Substitutions in a minibinder against a bacterial phosphatase domain protein

The target is a bacterial tyrosine specific protein phosphatases domain-containing protein.

Target sequence: MKRPLLLSLLLSLSSLMAISADRPAKWAVPMQLDGVPNLHMITGTLYRSAQPTGEGMKNLGKLGIKTVINLRAFHSDKDEIKGTDILNERLNVKTWHIEDEDVVKFLQIVRKKENGPFLVHCQHGADRTGVMSCMFRIIEEGWSKDDAIKEMTEGGYGFHPVWKNIIDYVNNADIAKIRKEVEKQSIQASNGGEN

Starting binder sequence: MTEEQKEEIEDALIDFFEEMYEYDKEIAKIEDDDEYYEKKLELGKDVKEFKKIMKKAVKSYMKENGDYDEEEEKAEHDFIDALF

Predicted structure:
């Protein structure tokens, strides 16, 4: 009994360590929170997920999230966010057509550290959320395009390879131009209090 | 196309339809004629662009797999066009 049990435990620990060794430490950290599917921590102040439920929004508030950034083009969070003190930011991002302006607006929001921590989401937390997280890595953290694309596509978030336009966008993006636009403070746009 | 690739395209189509349907219901409530017209035109443009991206993805998958067939591509494109 002792030998078979000890061997089984050692094999289980080896498997767990192998899984841990395969995921780069800089990649967003998986989390579990009821009503917040596909939740990961990108940094201590930026989280990513699929569409939170109304319960999920309450649980995000308990986690300390101050701002939720909704990337969905056709869906408002107004019903889900009711009864919370969470700031509701909306960027109507089109999965089939990513623009520099989408990235600029997202980065300007997350740079307002007084409104953090932030959660960014779309429907599945994989494609629109993926490209915004990918561009955050490149512009705010200095990652190469190749490393950021690898996190987006291989990090277990569920990125859909059908969105070849997203990969093309990142590869063709003019990072210096986008960084310059982000630095032009978009105070008027962020003051809209949009839903 | 592989079954996984077909599922990805189908999932993207379903997701777009569900969101577009809810948005179109909100547009239908707009009383200002100019705002209504502008929102309907914008939605129509979004539908056309989304379909274009999906058609490109179908073609790309068929070529990557080495199973490109012009009649099959047309059938998939006709299916995509008929959904909305």
């Amino acid at each position: 009994m002792k030998r078979p049990l000890l061997l089984s435990l050692l094999l289980s620990l080896s498997s767990l360590m192998a899984i841990s060794a395969d995921r780069p430490a800089k990649w967003a950290v998986p989390m579990q929170l009821d009503g917040v599917p596909n939740l990961h921590m990108i940094t201590g102040t930026l989280y990513r997920s699929a569409q939170p439920t109304g319960e999920g929004m309450k649980n995000l508030g308990k986690l300390g999230i101050k701002t939720v950034i909704n990337l969905r083009a056709f869906h408002s969070d107004k019903d889900e966010i009711k009864g919370t003190d969470i700031l509701n930011e909306r960027l109507n991002v089109k999965t089939w057509h990513i623009e520099d302006e989408d990235v600029v607006k997202f980065l300007q929001i997350v740079r307002k550290k007084e409104n953090g921590p932030f959660l960014v989401h779309c429907q599945h937390g994989a494609d629109r959320t993926g490209v915004m997280s990918c561009m955050f890595r490149i512009i705010e953290e200095g990652w190469s395009k190749d490393d950021a694309i690898k996190e987006m596509t291989e990090g277990g978030y569920g990125f859909h390879p059908v969105w070849k336009n997203i990969i093309d966008y990142v590869n063709n993006a003019d990072i210096a131009k986008i960084r310059k636009e982000v630095e032009k403070q978009s105070i008027q746009a962020s003051n809209g209090g949009e839903n | 196309m592989t079954e996984e690739q077909k599922e990805e395209i189908e999932d993207a189509l379903i997701d777009f339809f569900e969101e577009m349907y809810e948005y179109d219901k909100e547009i239908a409530k707009i009383e200002d004629d100019d705002e209504y017209y502008e929102k309907k035109l914008e939605l129509g443009k979004d539908v056309k662009e989304f379909k274009k991206i999906m058609k490109k993805a179908v073609k790309s998958y068929m070529k990557e797999n080495g199973d490109y067939d012009e009649e099959e591509e047309k059938a998939e494109h006709d299916f995509i066009d008929a959904l909305f």

Structures and outcomes alike are computed rather than measured, with each effect coming from a comparison of predicted interfaces.

1. We begin by changing binder aspartate 15 to histidine, in helix 1, and isoleucine 53 to tyrosine, in helix 2. Asp15 hydrogen bonds to target His124, and Ile53 rests against target Trp163 and Asn165. This mutant is predicted to bind far more avidly than the starting design, and becomes the incumbent, the design we build on. His15 lies against His124, while Tyr53 keeps both neighbors, reaches target Trp96, and hydrogen bonds to Asn165 and the target backbone at Val162 and Lys164. That network plausibly explains the gain, though neither substitution is tested alone.

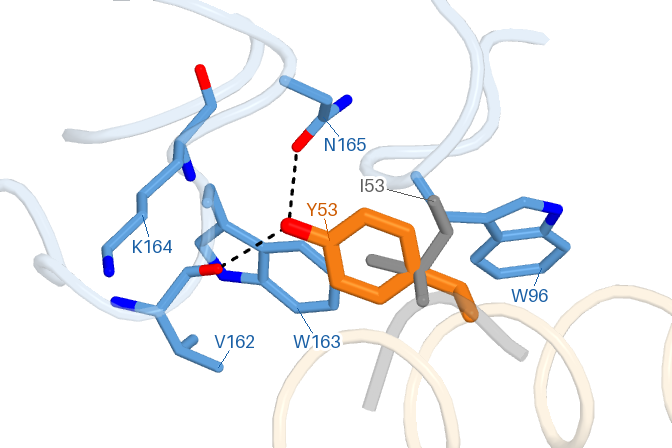
Isoleucine 53 to tyrosine, with the old side chain gray, the new one orange, and target Trp96 and Val162 through Asn165 blue. Throughout, dashed lines are the polar contacts of just the one model drawn; some don't hold up in repeat predictions, and the text doesn't count them.

2. Next come aspartate 46 to methionine and tyrosine 53 to aspartate, both in helix 2. Asp46 touches target Phe74 and forms a salt bridge with target Lys94, and Tyr53 holds the network we just saw. Predicted binding goes down sharply. The variant cannot be placed reliably on the target, so we can only infer that losing both a large ring and a charge pair is costly.

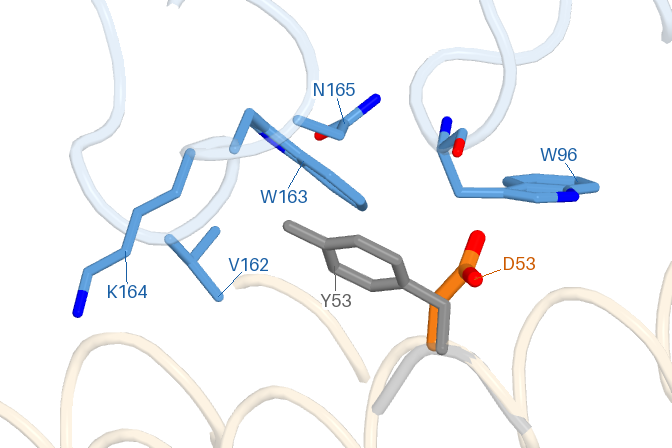
Tyrosine 53 to aspartate, overlaid on the earlier design's pose beside target Trp96 and Val162 through Asn165.

3. Here we model aspartate 46 to tyrosine with glutamate 49 to leucine. Asp46 pairs with target Lys94, and Glu49, a helical turn along, leans on target Trp96. The pair appears to impair predicted binding severely. No dependable binding arrangement emerges, perhaps because two acids disappear from the neighborhood of that positive lysine.

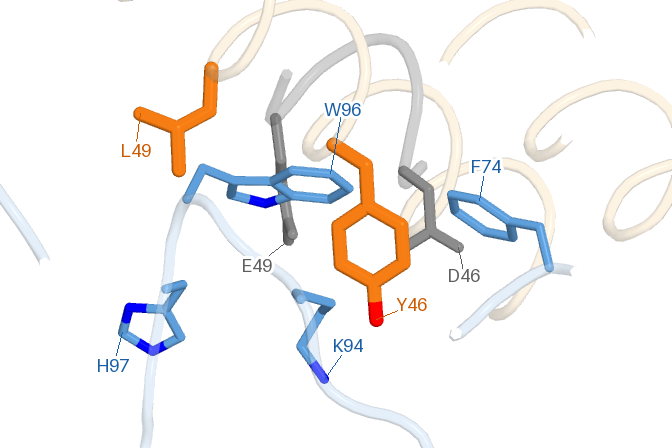
Aspartate 46 to tyrosine and glutamate 49 to leucine, near target Phe74, Lys94, Trp96 and His97.

4. Now take tyrosine 23 to phenylalanine, in helix 1, with glutamate 49 to isoleucine. The old residues touch target Phe74 and Trp96, respectively. Following these substitutions, the target is expected to be bound far worse than by the incumbent. The binder's placement is too uncertain to read contacts. Both changes remove polar groups, which may matter even beside aromatic rings.

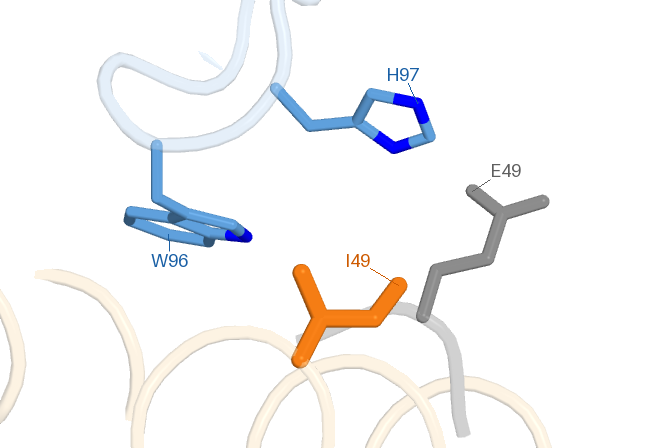
Glutamate 49 to isoleucine, beside target Trp96 and His97.

5. This variant combines alanine 12 to tyrosine with aspartate 46 to valine. Ala12, in helix 1, only grazes target Val162 and Trp163, while Asp46 meets target Phe74 and Lys94. In the prediction, it seems to bind much less strongly than the incumbent. Tyr12 reaches target His124, His160 and Trp163, with hydrogen bonds to Asp127 and Trp163, and Val46 touches target Phe74 and Trp96. But the salt bridge is gone, and binder His15 and Glu49 lose their packing, which may outweigh the additions.

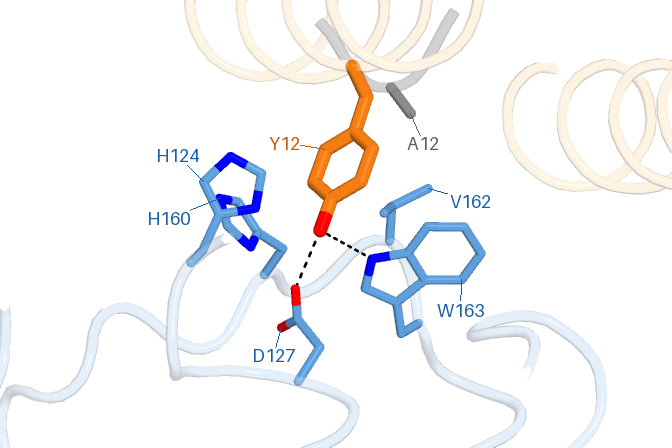
Alanine 12 to tyrosine, among target His124, Asp127, His160, Val162 and Trp163.

6. Along helix 1, we change glutamate 8 to leucine and tyrosine 23 to valine. Glu8 sits against target Pro161, and Tyr23 against target Phe74. The mutant should, by computation, bind far less avidly than the incumbent. There is no trustworthy complex to inspect. Valine may be too short to replace the ring, and it is generally a poor fit for helices.

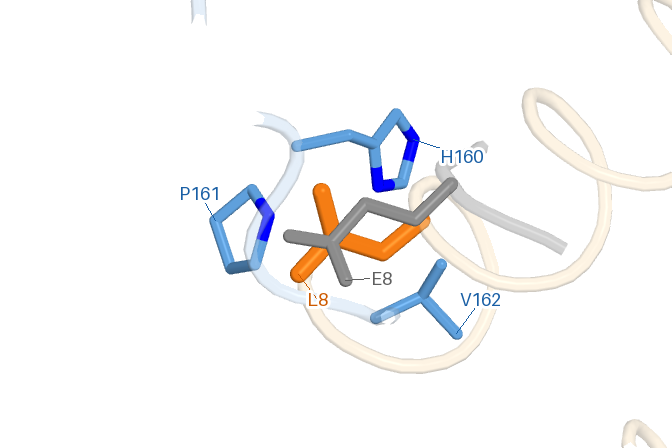
Glutamate 8 to leucine, near target His160, Pro161 and Val162.

7. Consider methionine 20 to tryptophan with aspartate 46 to leucine. The old residues approach target Phe74 from different helices. What happens to modeled binding is that it falls steeply. Trp20 hardly meets Phe74 despite its size, and Leu46 touches Phe74 and target Lys94 without offering a charge. Binder Glu49 takes over the salt bridge to Lys94, apparently without making up for the changes.

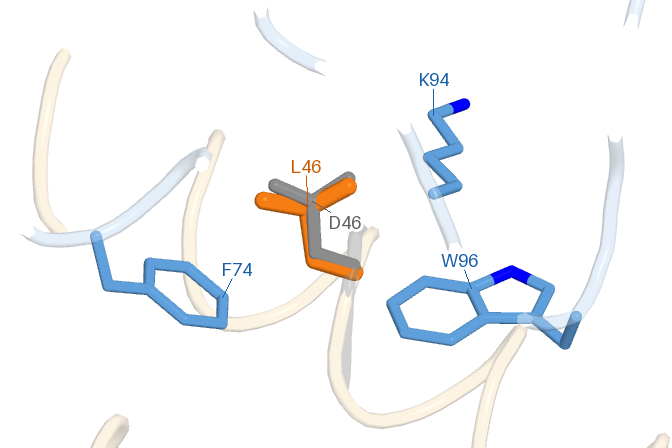
Aspartate 46 to leucine, beside target Phe74, Lys94 and Trp96.

8. In helix 2, we model phenylalanine 50 to tyrosine and methionine 54 to leucine. Phe50 lies against target Trp96, and Met54 brushes target Val162 and Trp163. Together they appear to weaken predicted binding greatly. Tyr50 touches both tryptophans, while Leu54 only skims Val162. These contacts do not explain the loss, although a hydroxyl may be unwelcome in so nonpolar a spot.

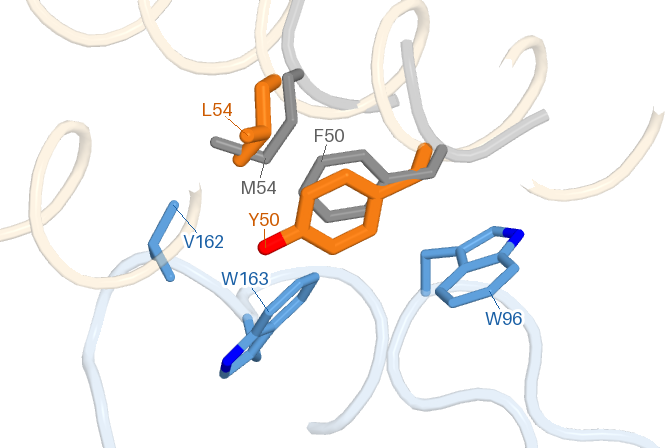
Phenylalanine 50 to tyrosine and methionine 54 to leucine, near target Trp96, Val162 and Trp163.

9. We now pair tyrosine 23 to phenylalanine with aspartate 46 to methionine. Both old residues contact target Phe74, and Asp46 also pairs with target Lys94. Afterward, the target is predicted to be bound far worse than by the incumbent. Both replacements still reach Phe74, and Met46 also touches Lys94 and target Trp96, but binder Met20 loses Phe74. Binder Glu49 again picks up Lys94, hinting that a salt bridge from there is no substitute for one from position 46.

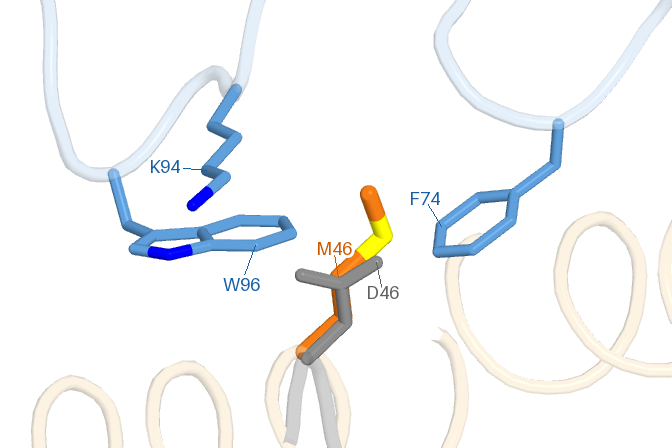
Aspartate 46 to methionine, beside target Phe74, Lys94 and Trp96.

10. Next are methionine 20 to leucine and tyrosine 61 to tryptophan. Met20 touches target Phe74, and Tyr61, in helix 2, hydrogen bonds to the backbone of target Val162. This variant seems, as modeled, to bind more strongly than the incumbent, and replaces it. Leu20 keeps Phe74, while Trp61 trades the hydrogen bond for packing against target Pro161 and Val162. Binder Glu8 and Met54 also gain contact with target His160 and Val162, respectively. Fuller coverage of this loop is a likely reason, though Leu20 may contribute.

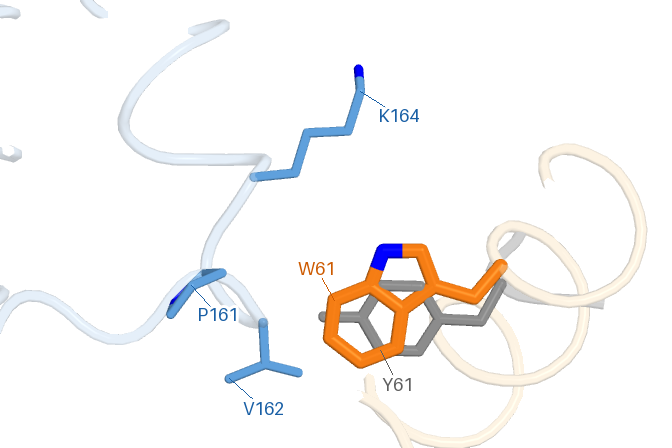
Tyrosine 61 to tryptophan, near target Pro161, Val162 and Lys164.

11. From there, we change tyrosine 23 to glutamine and glutamate 49 to serine. The old residues rest on target Phe74 and Trp96, respectively. We expect this mutant to bind far less avidly than the incumbent. Gln23 still meets Phe74, and Ser49 hydrogen bonds to Trp96, but binder Leu20 loses Phe74 and binder Phe50 loses target Trp163. Thinner packing around the target's rings may be responsible.

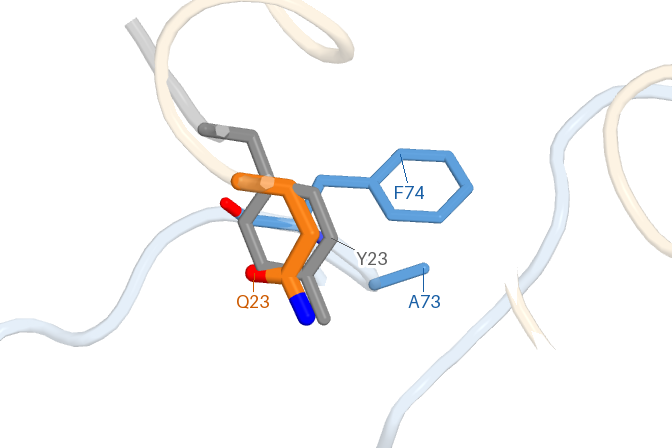
Tyrosine 23 to glutamine, beside target Ala73 and Phe74.

12. Tyrosine 23 to glutamine returns, now with aspartate 11 to asparagine. Tyr23 contacts target Phe74, while Asp11, also in helix 1, has no consistent partner on the target. Computed binding goes down a long way. Asn11 finds no partner either, and although Gln23 touches Phe74, binder Leu20 again loses it. That points toward position 23, without ruling out an effect of the charge removed at 11.

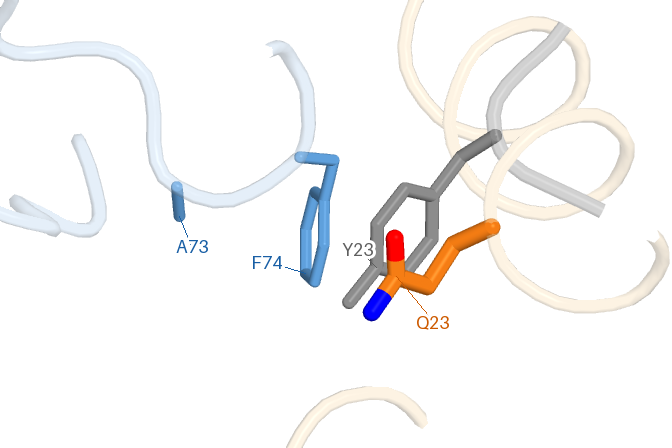
Tyrosine 23 to glutamine in this variant, with target Ala73 and Phe74.

13. Here we model leucine 43 to phenylalanine and tyrosine 53 to leucine, both in helix 2. Leu43 touches target Phe74, and Tyr53 links target Trp96 to the stretch from Val162 to Asn165. The combination appears to impair predicted binding badly. Phe43 makes no lasting contact, and Leu53 retains Trp96 and Asn165 but none of the hydrogen bonds. Hydrophobic bulk alone is probably insufficient at 53, though binder Phe16 also loses Phe74.

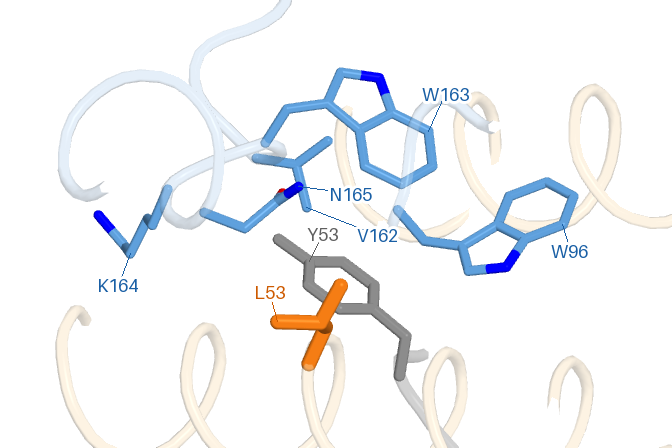
Tyrosine 53 to leucine, beside target Trp96 and Val162 through Asn165.

14. In helix 1, take histidine 15 to aspartate with phenylalanine 17 to lysine. His15 lies against target His124, and Phe17 has no regular contact with the target. Following these substitutions, the target is predicted to be bound better than by the incumbent, so both are carried forward. Asp15 restores the original hydrogen bond to His124, Lys17 stays off the interface, and binder Glu49 lets go of target Trp96. The hydrogen bond or a more polar surface could explain the gain. The reversal also suggests that Tyr53 drives the improvement in the first variant.

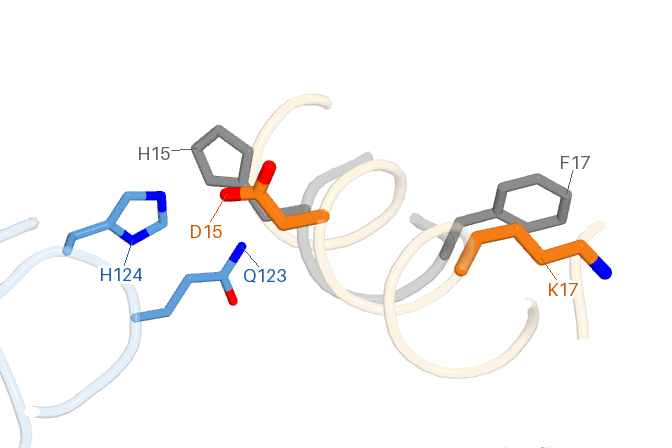
Histidine 15 to aspartate and phenylalanine 17 to lysine, with target Gln123 and His124.

15. Now come phenylalanine 16 to lysine and tyrosine 53 to glutamate. Phe16, in helix 1, spans target Phe74 and Trp96, while Tyr53 meets Trp96 and hydrogen bonds along the target backbone. The modeled variant seems to bind much less strongly than the incumbent. Its position on the target is unresolved, but charged side chains are presumably poor replacements for rings on this aromatic surface.

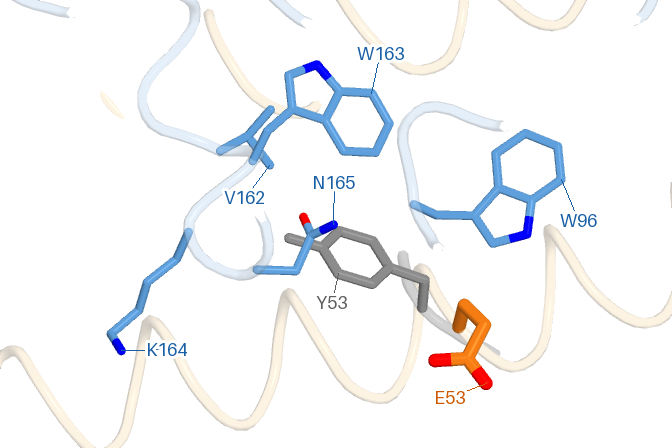
Tyrosine 53 to glutamate, beside target Trp96 and Val162 through Asn165.

16. We change glutamate 19 to methionine and phenylalanine 50 to methionine. Glu19, in helix 1, forms a salt bridge with target Arg72 and touches target Phe74, and Phe50 contacts target Trp96 and Trp163. This mutant is expected to bind far less avidly than the incumbent. Met19 merely grazes target Trp96 and Arg128, while Met50 keeps both tryptophans. The lost charge pair is a likely cost, and a flexible chain at 50 may also fit less snugly than a ring.

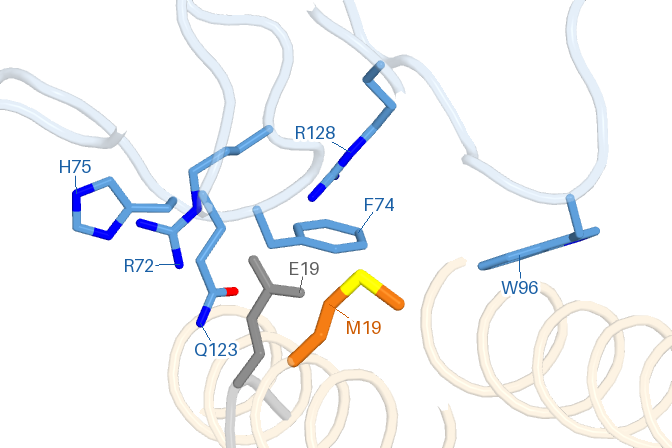
Glutamate 19 to methionine, among target Arg72, Phe74, His75, Trp96, Gln123 and Arg128.

17. Consider tyrosine 23 to arginine with glutamate 64 to arginine. Tyr23 rests on target Phe74, and Glu64, in helix 2, scarcely reaches target Lys164. Predicted binding drops sharply. Each arginine keeps its predecessor's contact, but binder Leu20 and Leu43 both lose Phe74. The cluster around that ring may loosen, and a positive charge near Lys164 could add repulsion.

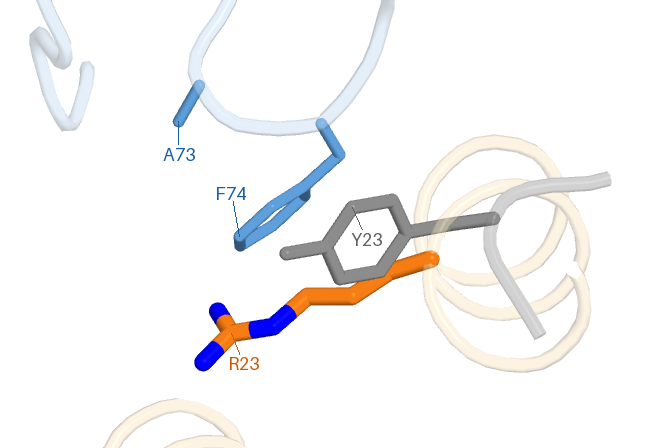
Tyrosine 23 to arginine, beside target Ala73 and Phe74.

18. In this case we model alanine 12 to proline and glutamate 19 to methionine. Ala12 brushes target Trp163, and Glu19 engages target Arg72 and Phe74. The pair appears to impair computed binding greatly. Pro12 settles against Trp163 and Met19 keeps Phe74, but the salt bridge disappears and binder Leu20 loses Phe74. Proline's tendency to disrupt helices may compound the loss.

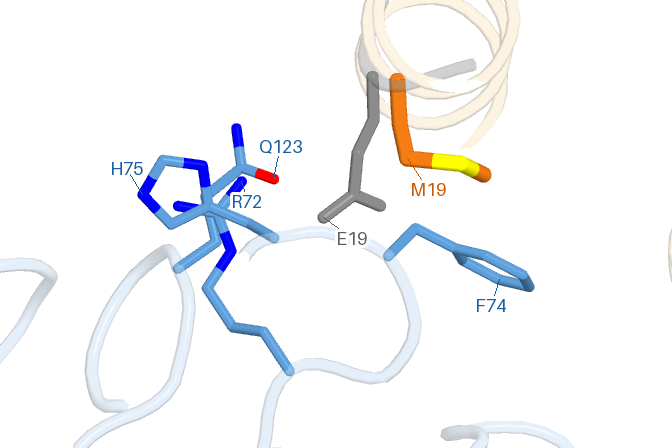
Glutamate 19 to methionine, near target Arg72, Phe74, His75 and Gln123.

The best design overall is variant 14, which has a confidently modeled interface and is predicted to bind far better than the start. It carries phenylalanine 17 to lysine, methionine 20 to leucine, isoleucine 53 to tyrosine and tyrosine 61 to tryptophan.

Final binder sequence: MTEEQKEEIEDALIDFKEELYEYDKEIAKIEDDDEYYEKKLELGKDVKEFKKYMKKAVKSWMKENGDYDEEEEKAEHDFIDALF

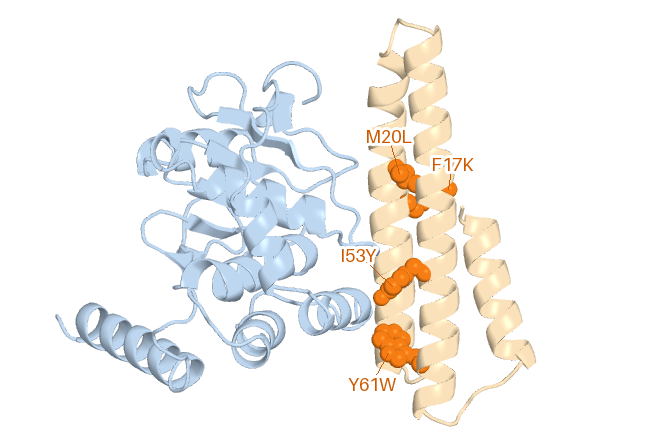
The whole final complex, with the target pale blue, the binder pale orange, and side chains that differ from the start as orange spheres.

So what does this target want? Because the substitutions come in pairs, preferences at single positions remain inferences. The predictions favor nonpolar cover for the rings on the target's loops: binder Phe16, Leu20, Tyr23 and Leu43 around target Phe74, and binder Phe50 against target Trp96 and Trp163. They favor tyrosine at binder position 53, combining packing with hydrogen bonds to the target backbone, and tryptophan at 61 over target Pro161 and Val162, supported by binder Met54.

Around that core, the predictions favor binder acids: Asp15 for target His124, Glu19 for target Arg72 and Asp46 for target Lys94. They disfavor variants that replace Tyr23 or Tyr53, put hydrophobic residues in place of the acids at 19, 46 or 49, or introduce large rings at 12, 20 or 43, even when new contacts appear in exchange.